# A minibinder for an Actinomyces immunity protein

The target is immunity protein 50 of a polymorphic toxin system from Actinomyces, possibly a single domain of it.

Target sequence: MTRPKIEDERAGPPPGGVDLSTVRGMEELDGVFPGKSLDRSRILDTTVELDYRSGAVVLRLSVLGVPETRPPWWEEHCNGLSMSLSYQGDVWIRAESDGTGDDLALRSSADGGVAMVLASRGSRIRVRASACVLRGFEPMLYGSSCYAY

Starting binder, 94 residues: MNLRDKVVLEDKKEFLEKAKEVLESGDKEEFKEYVEKMKKNKGYKPLPGSLVNDEEEKELRKAVRKFKKGYKIEDLKEAIDILEGIIKEMEEQL

Here is the predicted structure of the unmutated complex.
């Protein structure tokens, strides 16, 4: 038999990539995230910020990887991307101490809004909003500090 | 090996190769320009290294800073030696 995994023996089951399809304004990043999917292994860091001025919740992602087809704005020596996703409109946020594992999920809500779940270090943050919009992005050079010595 | 450690290792290897090129060519101006270009990259951000020994990294920092004060070849050789050791230790953990 029999392995719990699917045996079709192609590159394995579909990856548990983060689905970016609910994020509006991603046109400039289409080539960076084929299939509107972010491979979880590319995520270096996640943070969640409350923007009291707008009432939005901002998810910041640090993402590794050079796109196969670089966009015109990509800088040659950069190896990753920083991006901010703004959850806005009737925002609801809840933090829980229930956690195992690290995970990030972005979803549609049945009522036409959007939702995000971030689980990290024994905590879970859930956010709902009317929309999720790409607020900004910047190519980055992630690396050691040797150049700054 | 996780992705963060791989990126840190590859970045140290790139710095080492550039340092060795400067050692052979003697072209200190090329090295200065390279470092300034990399530092001026708006998106530059050092990563914390989980495989990096803190004391060895401190020694590397001192050696690189010493080299940059006078651009003397012997100081560059010392920095290269330290960096090679760090890279080998990181590779041994792969």

The site centres on the target's C-terminal stretch, Glu138 to Tyr149, which runs from a strand through a short helix to the tail. A short binder strand pairs with the target strand, flanked by binder helices. Every structure and outcome here is a computer prediction, untested by experiment.

Each trial swaps binder residues in the working design, the best so far, and is compared with it.

## The central loop and the target's tail

Trial 1 combines p.Lys39His in helix 2 with p.Gly43His in the following loop, and computed binding goes up. Gly43 offered only a backbone hydrogen bond to target Leu141. His43 keeps it, rests against target Glu75, Cys78, Glu138, Pro139 and Met140, and hydrogen-bonds to Glu138 and the Pro139 backbone. Position 39 trades target Tyr147 for Ala148. Filling vacant space with a polar ring is the likelier benefit, though the swaps are not separated. Both enter the working design.

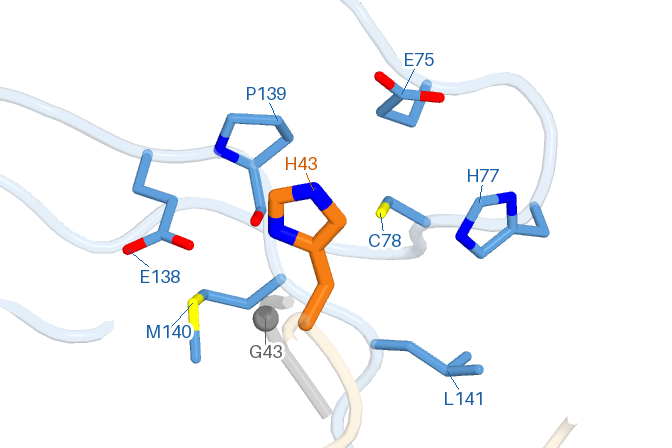
p.Gly43His near target Glu75, Cys78, Glu138 and Pro139, with the old side chain gray, the new orange and target residues blue. In every panel, a dashed line is a polar contact in that particular model; only those that persist from model to model count as bonds in the text.

Trial 2 makes p.Glu57Met and p.Arg61Asn in helix 3, and comes out behind in the prediction. Both original residues lay against target Tyr149, with Glu57 hydrogen-bonding to it. The variant cannot be placed reliably, so weakened support for that ring is only a guess.

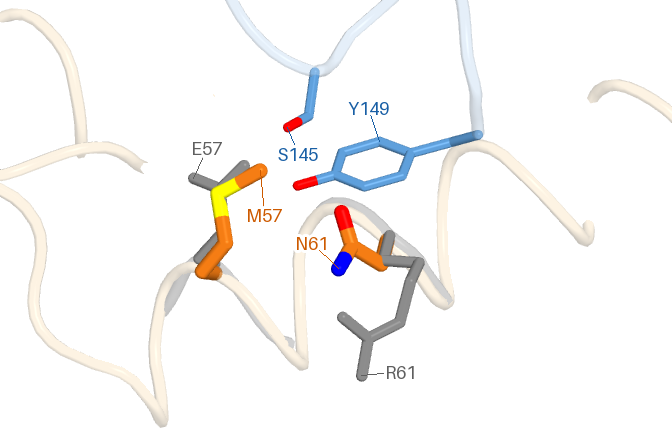
p.Glu57Met and p.Arg61Asn overlaid on the earlier pose, near target Ser145 and Tyr149.

In trial 3, p.Val8Ala in helix 1 joins p.Lys68Ala in helix 3, and predicted affinity falls. Position 8 is peripheral either way. Ala68 still touches target Tyr149 but cannot make lysine's hydrogen bond to its backbone, and binder Glu57 loses its bond too. The tail may need this polar anchoring.

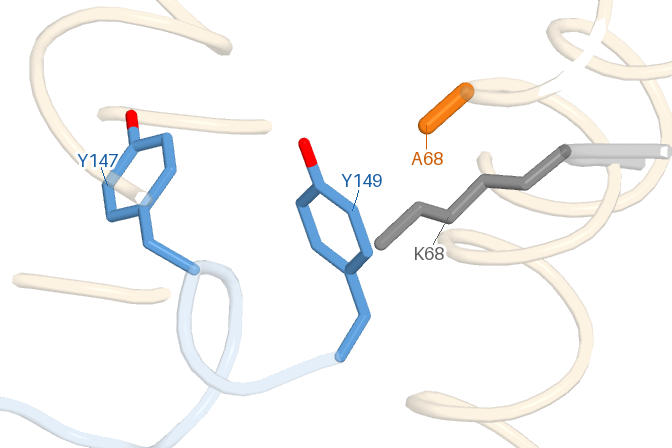
p.Lys68Ala beside target Tyr147 and Tyr149.

## Around the target's short helix

Trial 4 pairs p.Glu14Leu in helix 1 with p.Tyr44Leu in the strand, and is predicted to be damaging. Position 14 only grazes target Tyr147. The binder's new Leu44 keeps contact with target Leu141 but gives up tyrosine's contact with Tyr147 and hydrogen bond to the Ser144 backbone. Binder Leu47 also loses its backbone bond to target Gly143, suggesting a loosened strand pairing.

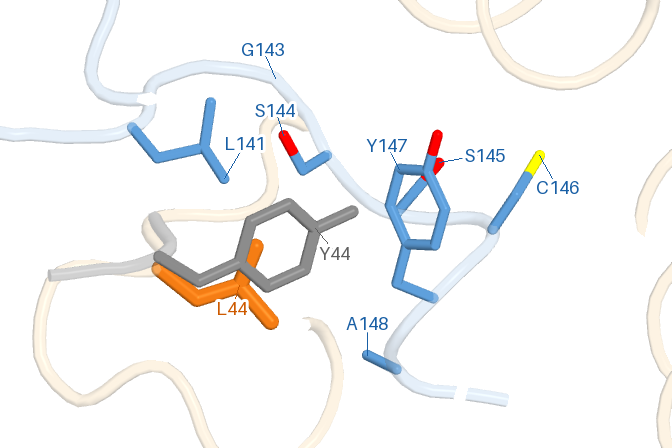
p.Tyr44Leu among target Leu141, Ser144, Tyr147 and Ala148.

With p.Phe15Lys in helix 1 and p.Leu60Phe in helix 3, trial 5 sends computed binding down. Lys15 still meets target Cys146 and Tyr147, while Phe60 adds Cys146 to its Tyr149 contact. However, binder Tyr34 and Tyr44 lose touch with target Tyr147. A charge replacing an aromatic ring, or extra bulk nearby, may disturb this cluster.

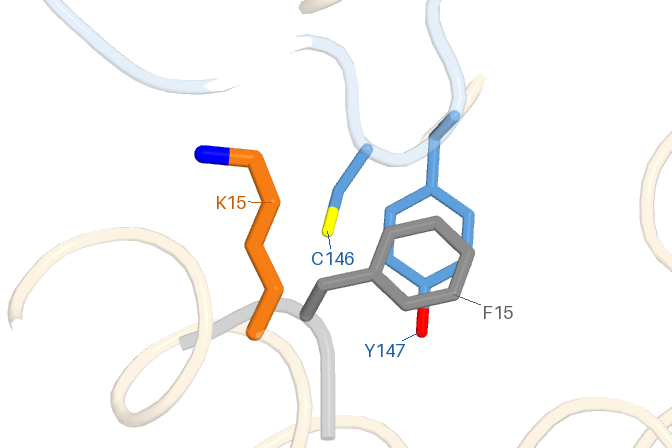
p.Phe15Lys against target Cys146 and Tyr147.

Trial 6 introduces p.Glu14Ile and p.Glu57Val, and predicted affinity is about unchanged. Ile14 stays marginal. Val57 forfeits the hydrogen bond to target Tyr149, while binder Asp11 and Tyr34 gain bonds to target Tyr147, perhaps compensating. Neither swap is kept.

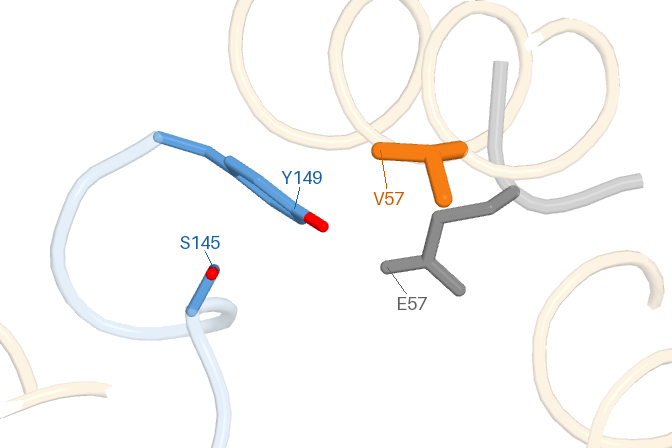
p.Glu57Val near target Ser145 and Tyr149.

## The strand and its neighbouring helices

Trial 7 couples p.Leu3Trp in helix 1 with p.Lys45Asn in the strand, and comes out far behind in the prediction. Leu3 nestled against target Arg42, Leu44 and Leu64. Lys45 lay along target Met140 and Tyr142, pairing its backbone with Leu141 and Gly143. No dependable complex emerges. Tryptophan may be too large, or asparagine too short and poorly suited to a strand.

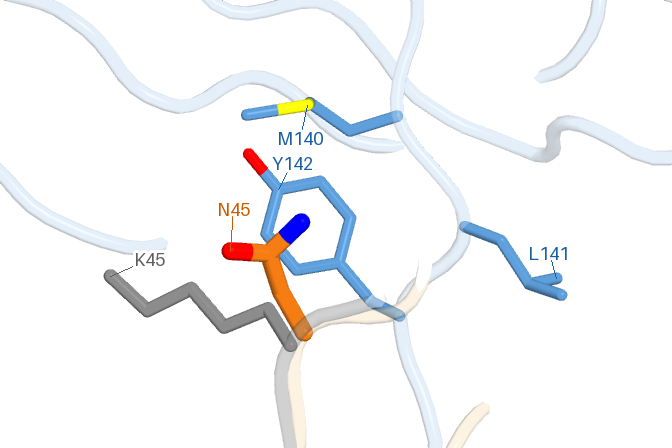
p.Lys45Asn beside target Met140, Leu141 and Tyr142.

For trial 8, the swaps are p.Tyr34Val in helix 2 and p.Asn41His in the loop, and computed binding goes down. Val34 still reaches target Tyr147, and position 41 stays at the fringe. Elsewhere, binder Asp11 loses its bond to the target Ser144 side chain, and binder Val7 leaves target Tyr142. Shrinking residue 34 may let these neighbours shift.

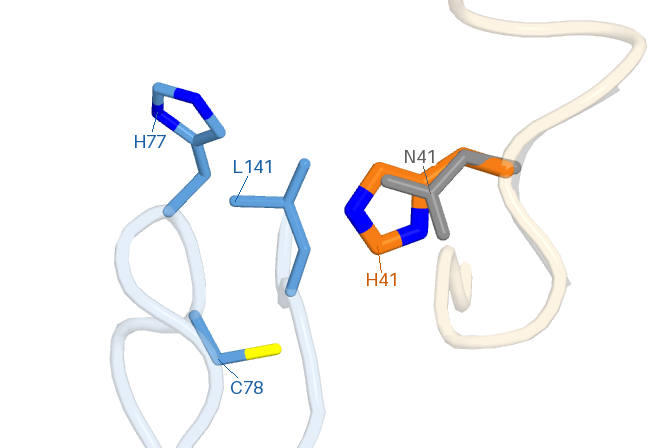
p.Asn41His near target His77, Cys78 and Leu141.

Trial 9 makes p.Val35Ile in helix 2 and p.Leu83Val in helix 4, and is predicted to be advantageous. Ile35 contacts target Tyr147 as valine did, and position 83 still only skims target Cys146. Isoleucine's extra carbon may fit the ring more snugly, but the contacts hardly explain the gain. Both swaps are carried forward.

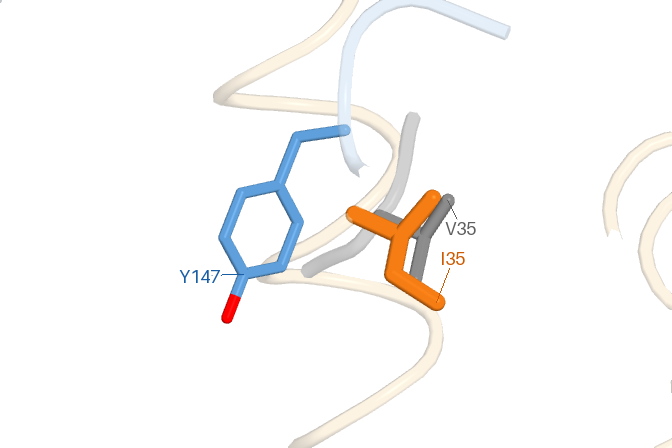
p.Val35Ile against target Tyr147.

## The loop and helix 3

In trial 10, p.His43Ala accompanies p.Glu57Lys, and predicted affinity falls sharply. Ala43 retains only the backbone bond to target Leu141, losing all the ring's interactions. Lys57 makes no lasting contact with target Tyr149. Because losing the Glu57 bond was tolerated in trial 6, suspicion falls on removing histidine, although the charge reversal may contribute.

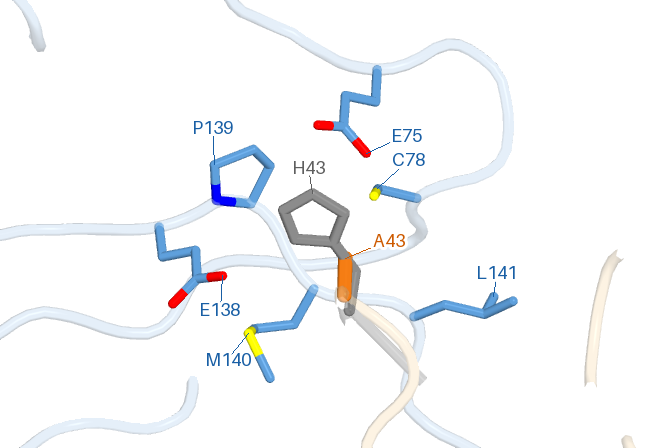
p.His43Ala facing target Glu75, Cys78, Glu138 and Pro139.

Trial 11 brings together p.Asn41Arg in the loop and p.Arg65Phe in helix 3, and computed binding drops steeply. Arg41 gains contact with target Leu141, but Phe65 abandons target Tyr149, and binder Glu57 and Leu60 no longer lie against that ring. Arginine's long, flexible chain at 65 may help seat the tail.

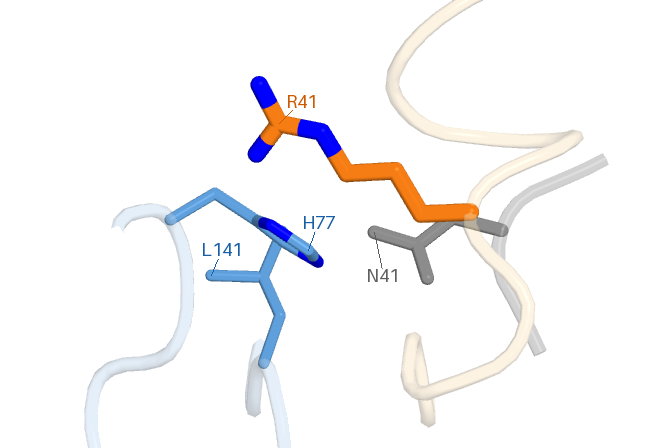
p.Asn41Arg beside target His77 and Leu141.

## Along the paired strands

Trial 12 combines p.Met38Phe in helix 2 with p.Tyr44Ile, and is predicted to be severely damaging. Both original residues touched target Leu141 and Tyr147, and the variant's placement is uncertain. Like leucine earlier, isoleucine lacks tyrosine's ring and hydroxyl, while rigid phenylalanine may not fit where methionine could bend.

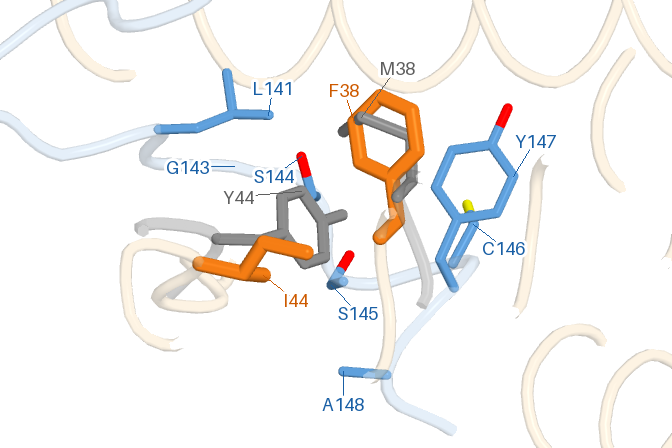
p.Tyr44Ile and p.Met38Phe around target Leu141, Ser144 and Tyr147.

Trial 13, with p.Asp11Thr in helix 1 and p.Pro46Gly in the strand, comes out behind in the prediction. Asp11 hydrogen-bonded to the backbone and side chain of target Ser144, whereas Thr11 only touches target Gly143. Gly46 loses proline's contact with target Ser145, and the pose shifts. Threonine's branching or glycine's flexibility could be responsible.

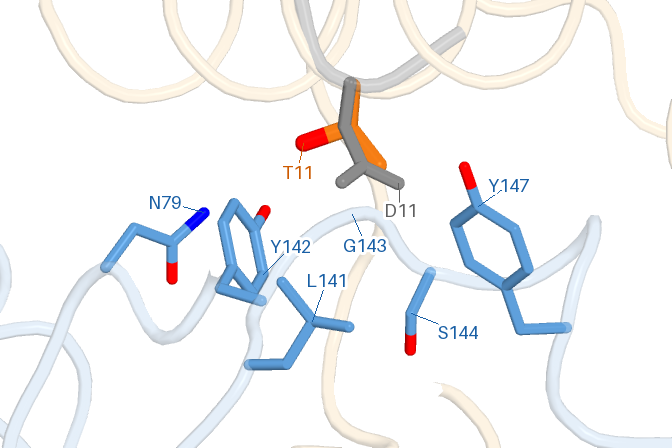
p.Asp11Thr near target Gly143, Ser144 and Tyr147, with the old binder overlaid on the new pose.

Trial 14 applies p.Phe31Asp in helix 2 and p.Leu47His just past the strand, and predicted affinity falls a long way. Leu47 sat against target Leu44 and Tyr142 and bonded to the Gly143 backbone, while Phe31 hardly met the target. The new binding geometry is unreliable. Histidine may suit that greasy patch poorly, or aspartate may destabilize the binder's fold.

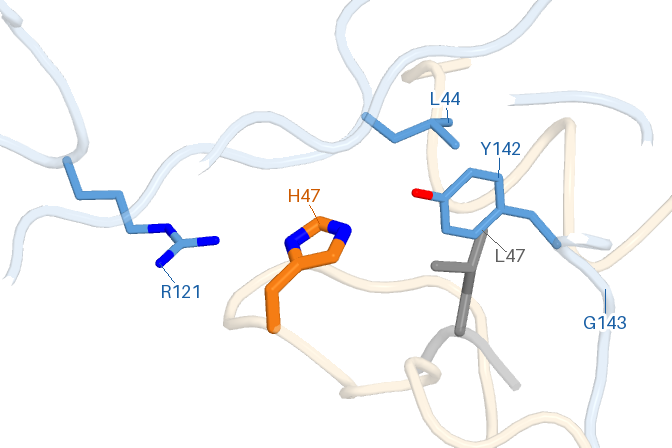
p.Leu47His overlaid on the earlier pose, near target Leu44, Tyr142 and Gly143.

In trial 15, helix 1 receives p.Arg4Ala and p.Asp11Ser, and computed binding goes up. Ala4 surrenders a salt bridge to target Asp45 and a hydrogen bond to the target Leu44 backbone, so these appear dispensable. Ser11 preserves aspartate's hydrogen bonding to target Ser144. A small, unbranched, uncharged side chain may fit here more easily, though neither swap is tested alone. Both join the working design.

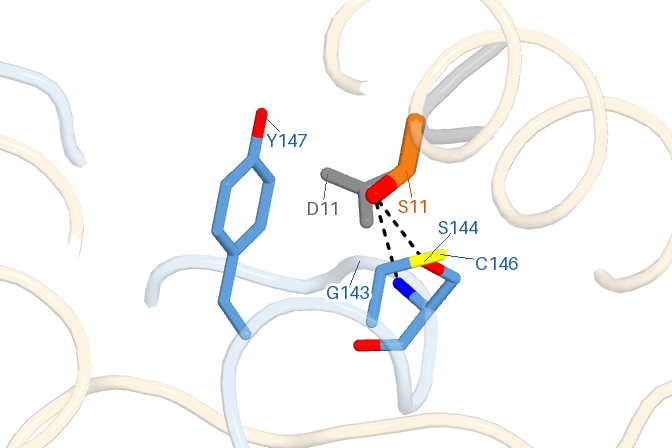
p.Asp11Ser beside target Gly143, Ser144 and Tyr147.

Trial 16 pairs p.Pro48Lys, in the loop after the strand, with p.Arg61Lys, and comes out far behind in the prediction. Position 48 has no stable target contact either way, and Lys61 still meets target Tyr149. Binder Glu14 loses a hydrogen bond to target Tyr147, but the contacts scarcely explain so large a drop. Proline may have stiffened the loop.

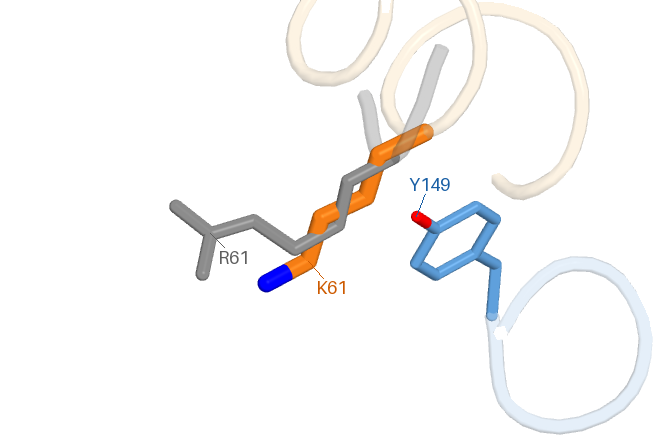
p.Arg61Lys against target Tyr149.

Trial 17 places p.Ser11Pro and p.Leu60Pro in helices 1 and 3, and computed binding collapses. Ser11 had bonded to target Ser144, and Leu60 had supported target Tyr149. The variant has no trustworthy placement. Proline lacks the backbone hydrogen a helix needs, so either swap could distort the fold.

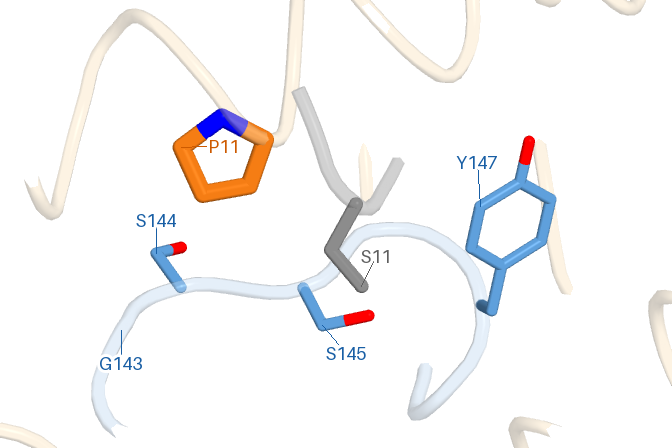
p.Ser11Pro near target Gly143, Ser144 and Tyr147.

## What the target asks of a binder

The best design is that of trial 15, carrying p.Arg4Ala, p.Asp11Ser, p.Val35Ile, p.Lys39His, p.Gly43His and p.Leu83Val. It comes out far ahead of the start in the prediction, with a confidently modelled interface.

Final sequence: MNLADKVVLESKKEFLEKAKEVLESGDKEEFKEYIEKMHKNKHYKPLPGSLVNDEEEKELRKAVRKFKKGYKIEDLKEAIDIVEGIIKEMEEQL

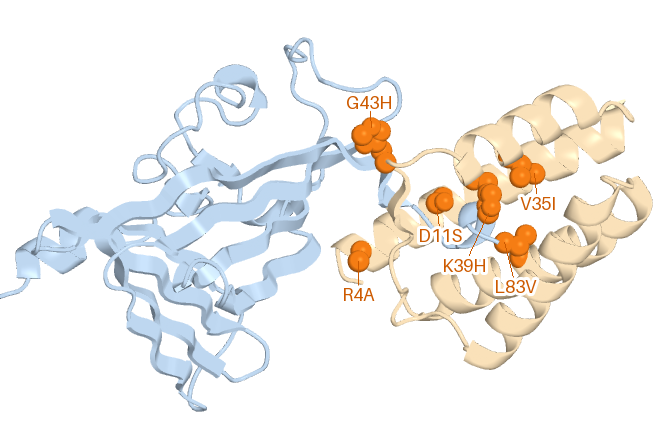
The final complex, with the target pale blue, the binder pale orange and side chains that differ from the start as orange spheres.

The predictions favor backbone pairing of binder residues 43, 45 and 47 with target Leu141 and Gly143. They favor histidine at 43 to engage target Glu138 and Pro139, and tyrosine at 44 and a small hydrogen-bonding residue at 11 to hold target Ser144.

Target Tyr147 is best surrounded by aromatic and hydrophobic side chains, here binder Phe15, Tyr34, Ile35 and Met38. Binder Leu3, Val7 and Leu47 cover the patch formed by target Leu44, Leu64 and Tyr142. Target Tyr149 rests on binder Leu60 and Val64 and the long chains of Arg61, Arg65 and Lys68, with Glu57 apparently more negotiable.

Since the swaps come in pairs, individual preferences remain inferences. The predictions weigh against prolines within the helices, removing the prolines at 46 and 48, extra bulk at 3 or 38, charge at 15 or 31, and stripping the rings from 43 and 44.